A phenylalanine on a β-strand is the landmark of this site on a Marinobacter restriction endonuclease, with charged loops and a partly aromatic helix nearby. The binder was an 83-residue helical minibinder. All structures and binding changes here came from computation, and none was observed experimentally.

Target sequence: MNEHVYVPIEVALYKELLDRYPGAANSTIQSVIGDFLERTREDFVFEEKRGVYWDKIFLPNGTQIRTKYFNETLVGEIENERIVWRNEEYGSISQMVNTMRGNTSNNAWKVSEVRRPGDSVWYAADRLR

Starting binder: GFSPFFQLIMARVERLLSYLIDAAKADDPSAAEFYFGFLERFIRRQLEFFGGNPRFKRYLEDRLREATEVYREHLERMRRLAQ

Modelled complex:
Amino acid sequence: MNEHVYVPIEVALYKELLDRYPGAANSTIQSVIGDFLERTREDFVFEEKRGVYWDKIFLPNGTQIRTKYFNETLVGEIENERIVWRNEEYGSISQMVNTMRGNTSNNAWKVSEVRRPGDSVWYAADRLR
Amino acid sequence: GFSPFFQLIMARVERLLSYLIDAAKADDPSAAEFYFGFLERFIRRQLEFFGGNPRFKRYLEDRLREATEVYREHLERMRRLAQ
């Protein structure tokens, strides 16, 4: 995105930036805000509403479930307590995974990976069980 | 009091703590583990950015201590129920 928005800033605050970073006050603002957003990224992907259960495993809203099928990686999501893929809701994780895999019969625990809000890596679904 | 910005952070901390407490009371280890882990990481991040404010630091440390105690008691109860 190449667009800018304009945000008022208090004169006293901006003068302090100019004093500390002569010639670089605006770029410092960009860098500090960018660093803050990057370092807090995981803190803000989580929705505070609940989620769904897969057997006894809690999958909070924002959880992603992925599977590979014929060199495609297909990703469904838990959204607003629903199991969703390509704007369609499913009654279970297994139903979604079977549909994602060409309407086949699968053990979703064996063929899927899960990433909950705040997870830094994908987990094999069987490992969460 | 605290600034509106800090109040937003505090509200999120209190909400996550309530979800952890609810999960622990429901004997729900999957939800309790998730909420405790998320809450702990969230609080520690806020301490990194804002721990220079002594009153806010004390608030965050108190909430982390409570969350840790709730989760520890939950784990002890889960161990007992598994016998």

The binder's second helix made most of the starting contacts, running from the target's strand residue F58 past P117 to the helix bearing D43 and F36.

## Variant 1: F34W

F34W raised predicted affinity and became the current lead. The phenylalanine, on binder helix 2, had packed against target F46, F58, P60, R116 and P117. Tryptophan kept the last three and added a hydrogen bond to the P117 backbone. Its ring NH, a donor that phenylalanine lacks, probably explained the gain.

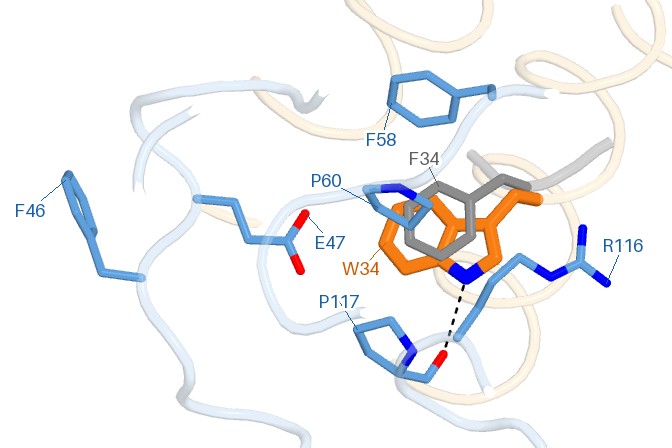
F34W among target F58, P60, R116 and P117, with the old side chain gray, the new one orange and target residues blue. The close-ups each come from a single predicted structure, whose polar contacts are dashed; some don't hold up in repeat predictions, and the text doesn't count them.

## Variant 2: R12V/F49L

With R12V/F49L, predicted affinity fell sharply, and no reliable complex was modelled. R12, on binder helix 1, had bonded to the target's D43 backbone, touched F44 and paired with E47. Binder F49 had rested on target F36, R39 and T40. Either smaller replacement could have been responsible.

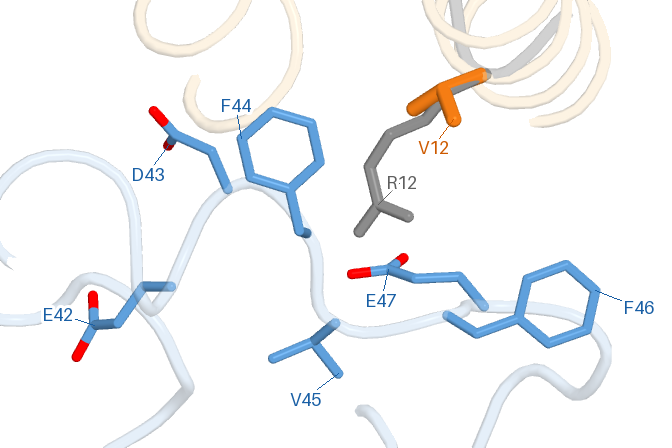
R12V overlaid on the earlier pose, near target D43, F44 and E47.

## Variant 3: S30M/F42K/F50I

S30M/F42K/F50I brought a steep fall in predicted affinity, leaving the binder's placement uncertain. Binder S30 had hydrogen-bonded to the target's F58 backbone, which methionine's side chain is poorly suited to do. Binder F42 and F50 had touched target D43 and F36, respectively, so three contact points changed at once.

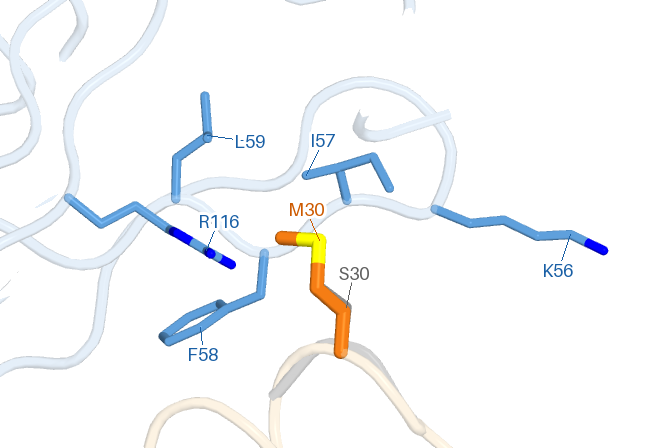
S30M overlaid on the earlier pose, beside target I57 and F58.

## Variant 4: Y19R/Q46Y/G51P

Predicted affinity rose with Y19R/Q46Y/G51P, and all three were carried forward. Binder Q46 had only grazed target D43, whereas tyrosine hydrogen-bonded to it and packed on F36. Binder R19 traded tyrosine's bond to the target's E48 backbone for bonds to the E47 and K49 backbones, though beside the like-charged R50. Binder P51 made no lasting contact, and F50 left target F36. No single edit could take the credit.

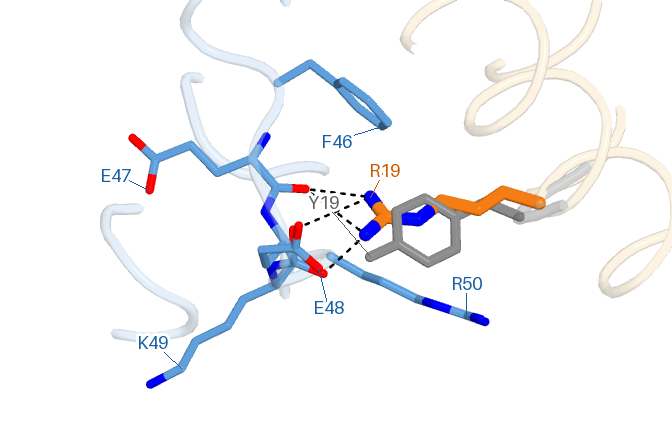
Y19R beside the target loop from E47 to R50.

## Variant 5: A31Q/Y46V

A31Q/Y46V lowered predicted affinity. Binder Q31 stayed against target F58 and added hydrogen bonds to R50 and Y53, but V46 reached neither F36 nor D43. Binder W34 also lost its bond to target P117, and F38 its packing there. Those losses apparently outweighed the new contacts.

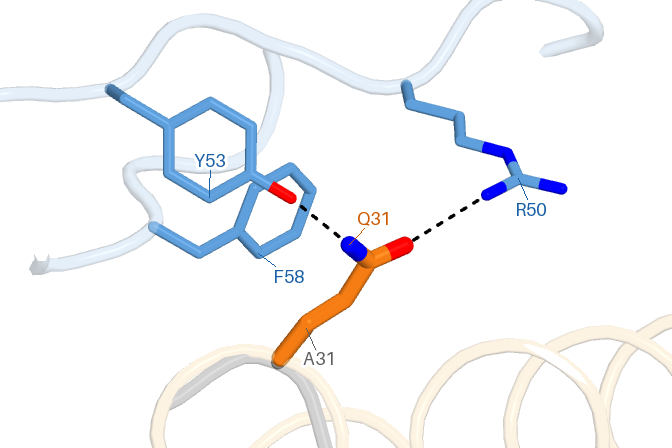
A31Q with target R50, Y53 and F58.

## Variant 6: D28F/F42H

Predicted affinity dropped heavily for D28F/F42H, with no trustworthy binding geometry. D28, in a binder loop, had hydrogen-bonded to target Y53, which phenylalanine's side chain cannot do. Histidine also replaced the more hydrophobic binder F42 beside target D43, so the cause stayed ambiguous.

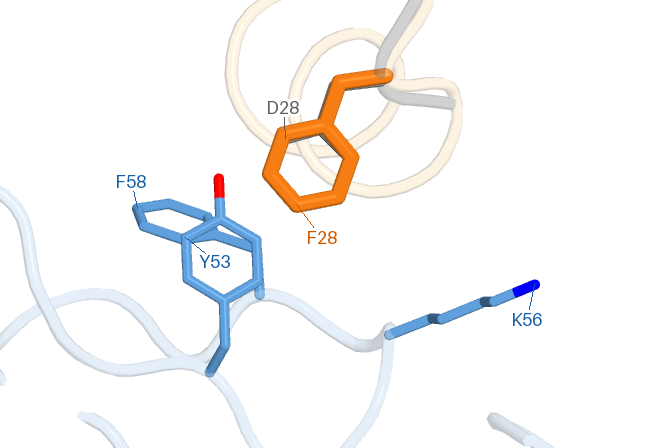
D28F overlaid on the earlier pose, near target Y53, K56 and F58.

## Variant 7: F5L/R41Q

F5L/R41Q gave a rise in predicted affinity and became the current lead. Binder position 5 lost its contact with target F36, and position 41 still only brushed G118, which explained little. The benefit may have been indirect: binder W34 gained packing on target F58, Y46 packed on D43, and binder E48 formed a salt bridge with target R39.

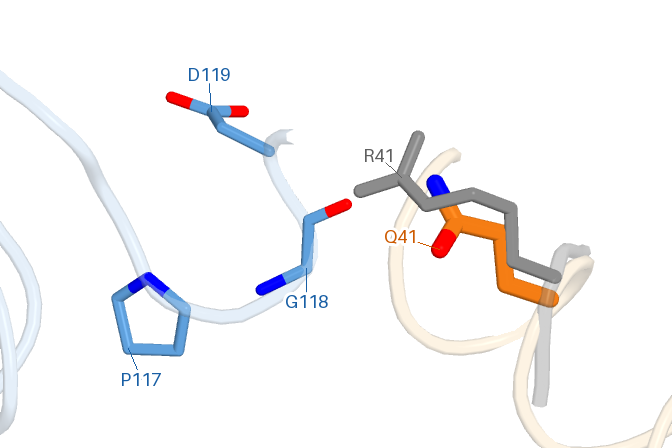
R41Q near target P117, G118 and D119.

## Variant 8: R19A/Q41R

R19A/Q41R left predicted affinity essentially unchanged and was not kept. Alanine gave up three hydrogen bonds to the backbone of target E47, E48 and K49, but removed the like charge beside R50. Those effects may have cancelled. Binder R41 made only glancing contact with the target.

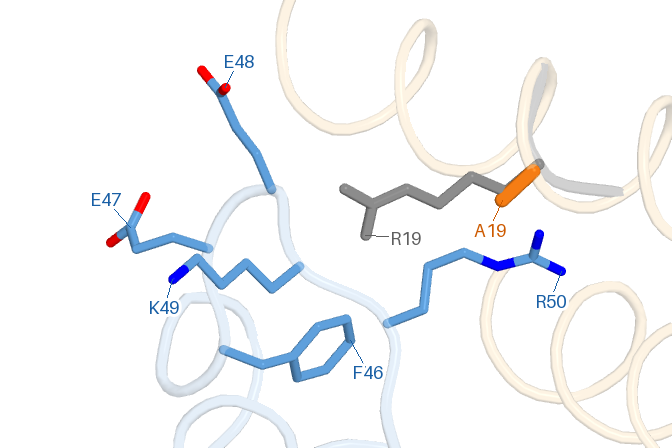
R19A beside target E47, E48, K49 and R50.

## Variant 9: R45N/F49H

R45N/F49H caused a large fall in predicted affinity. Binder position 45 lost its salt bridge to target D43, and position 49 its packing on F36 and R39. The binder shifted, with its R12 and R19 losing contacts and its F50 landing on target V5.

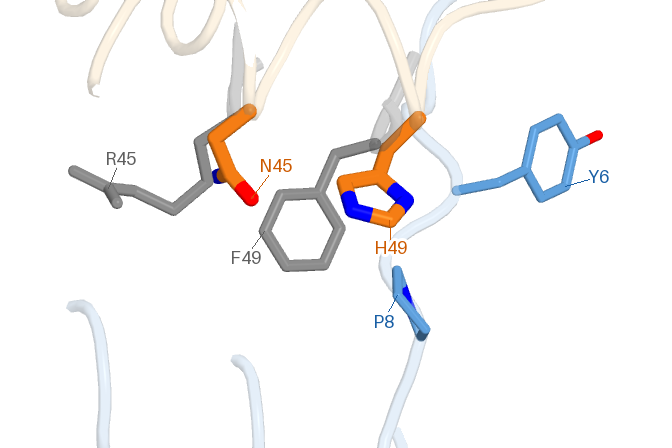
R45N/F49H with the old binder overlaid on the new pose, near target Y6 and P8.

## Variant 10: A31F

With A31F, predicted affinity plunged, and the model could not place the binder with confidence. The alanine had sat directly against target F58. A bulky, rigid ring probably did not fit there, although the flexible glutamine had been accommodated in a lower-ranked variant.

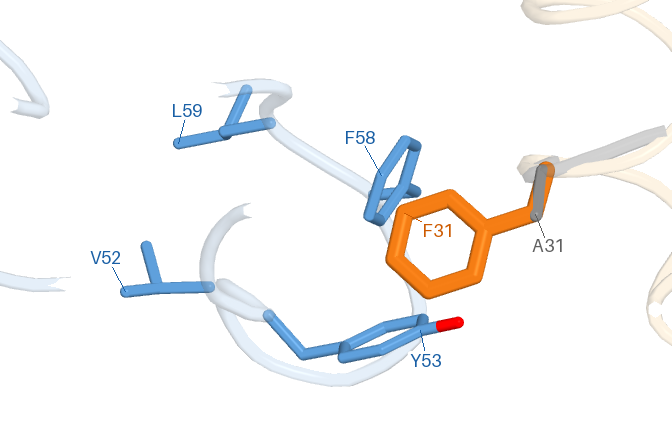
A31F overlaid on the earlier pose, near target Y53 and F58.

## Variant 11: R12T/A31L/F42D

Predicted affinity fell far below the current lead's with R12T/A31L/F42D, and no dependable pose emerged. Threonine was likely too short for arginine's bonds to the target's D43 and F46 backbones. Leucine added bulk against target F58, and aspartate replaced a ring on target D43 and F44 with a potentially repulsive charge.

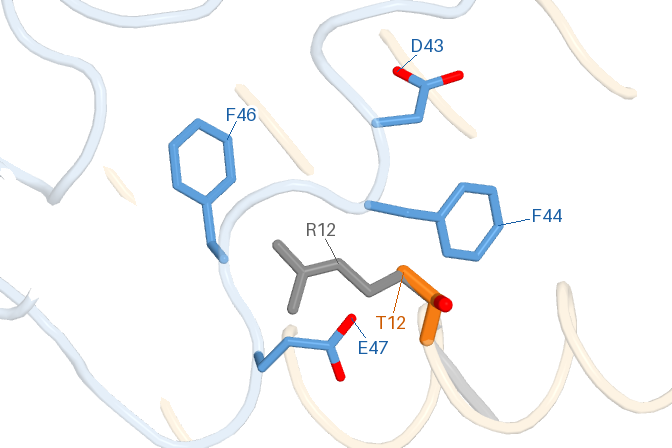
R12T overlaid on the earlier pose, near target D43, F44 and F46.

## Variant 12: W34D/F49L

W34D/F49L sent predicted affinity sharply down, without a convincing complex. Aspartate could hardly replace tryptophan's broad contact with target F58, P60, R116 and P117, or donate its hydrogen bond. Leucine also removed the ring lying on target F36 and R39, so blame could not be divided.

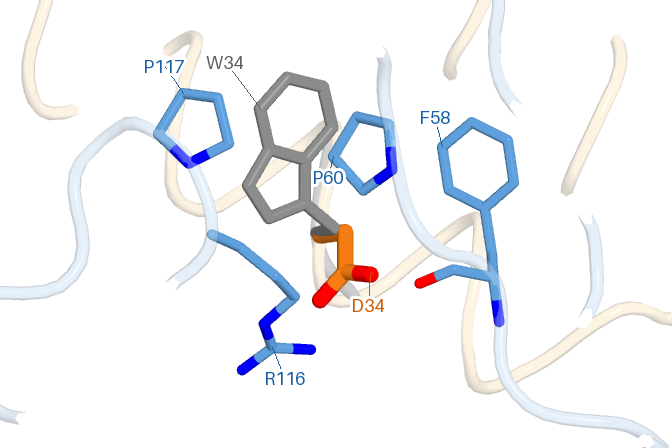
W34D overlaid on the earlier pose, among target F58, P60, R116 and P117.

## Variant 13: D22P/Y35Q/Q41F

For D22P/Y35Q/Q41F, predicted affinity fell steeply and the pose was unresolved. Proline removed a salt bridge to target R50 and may have distorted binder helix 1. Glutamine took a ring away from target F58, while phenylalanine added bulk near G118. Any of these could have contributed.

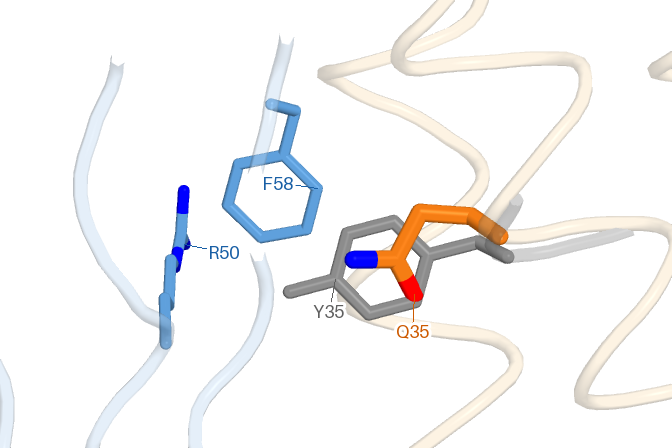
Y35Q overlaid on the earlier pose, near target R50 and F58.

## Variant 14: R45N

R45N produced a large drop in predicted affinity. Short, neutral asparagine could not keep the salt bridge to target D43. Binder R12 and Y46 also lost contacts with D43, and W34 with target F58, suggesting that the arginine steadied the wider interface. This edit alone could account for variant 9.

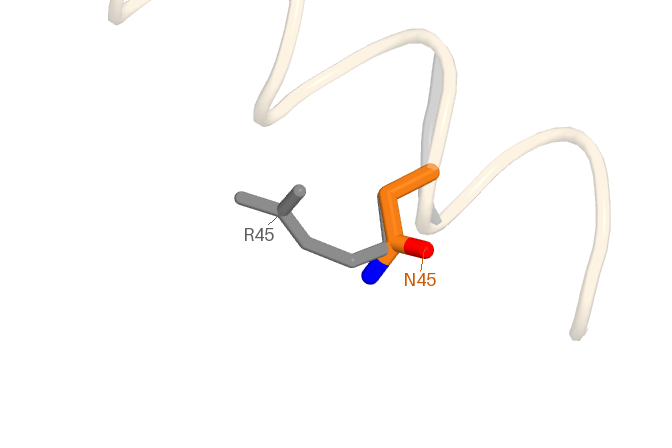
R45N with the old binder overlaid on the new pose, and no target residue near enough to draw.

## Variant 15: R15K/R19F

Predicted affinity rose with R15K/R19F, making it the current lead. Binder F19 gave up arginine's backbone bonds but packed on target R50 without charge repulsion, and aromatic rings generally suit arginine neighbours. Binder K15, like its predecessor, scarcely reached target E47. Position 19 was the likelier contributor, though it was not tested alone.

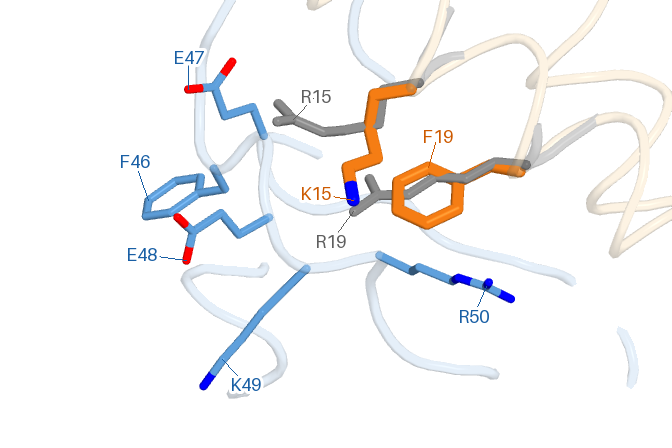
R15K/R19F beside target E47, E48 and R50.

## Variant 16: F49Y/K57R

F49Y/K57R held predicted affinity about level and was not adopted. Tyrosine stayed on target F36 and hydrogen-bonded to D35, but lost packing on R39 and T40. Binder E48 also lost its salt bridge to target R39, perhaps offsetting the new bond. Position 57, on binder helix 3, made no lasting target contact.

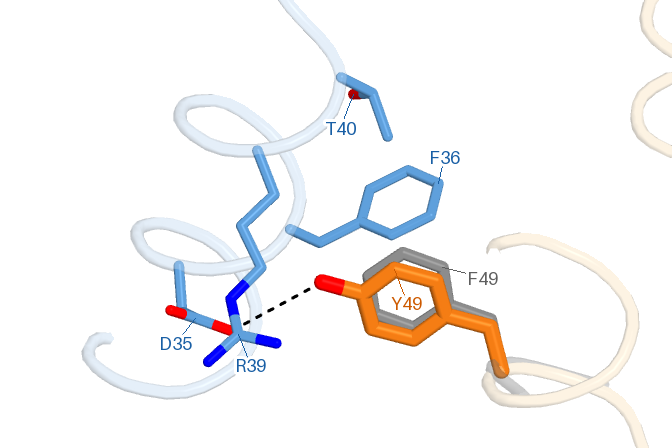
F49Y with target D35, F36, R39 and T40.

## Variant 17: L8M/F49Y

Predicted affinity barely moved with L8M/F49Y, so the current lead stood. This time tyrosine packed on target F36 and R39 without bonding to D35, suggesting that the hydroxyl added little. Binder position 8 only skimmed target F44 with either side chain.

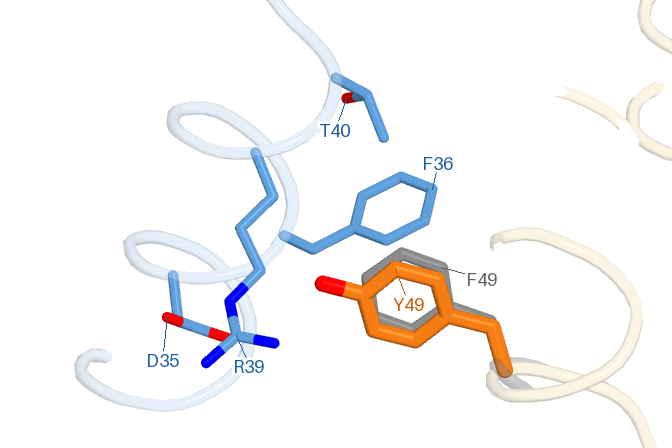
F49Y near target D35, F36, R39 and T40.

## What this target wants

Variant 15 was the best overall, with a confidently modelled interface and far higher predicted affinity than the start. It carried F5L/R15K/Y19F/F34W/R41Q/Q46Y/G51P.

Final binder: GFSPLFQLIMARVEKLLSFLIDAAKADDPSAAEWYFGFLEQFIRRYLEFFPGNPRFKRYLEDRLREATEVYREHLERMRRLAQ

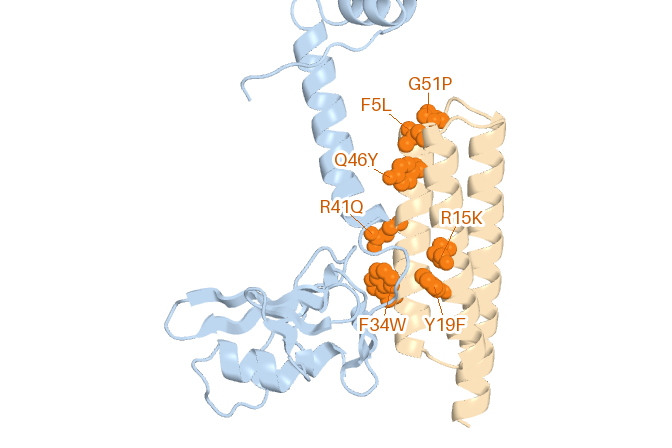
The final complex, with the target pale blue, the binder pale orange and side chains changed from the start as orange spheres.

Single edits gave the firmest lessons. The predictions favored binder R45 paired with target D43, tryptophan at 34 against the target's P60, R116 and P117, and a small residue at 31 against target F58.

Combined edits gave weaker support for tyrosine at binder 46, bridging target F36 and D43, and phenylalanine at 19 against target R50. Binder 49 suited phenylalanine or tyrosine on target F36. Binder R12, D28 and S30 supplied hydrogen bonds, while Y35 and F42 supplied aromatic packing. These five were replaced only in combinations that ranked far lower, so their individual importance remained uncertain.

The predictions argued against crowding position 31, removing the charge at 45, or swapping the interface's aromatic rings for small or charged side chains.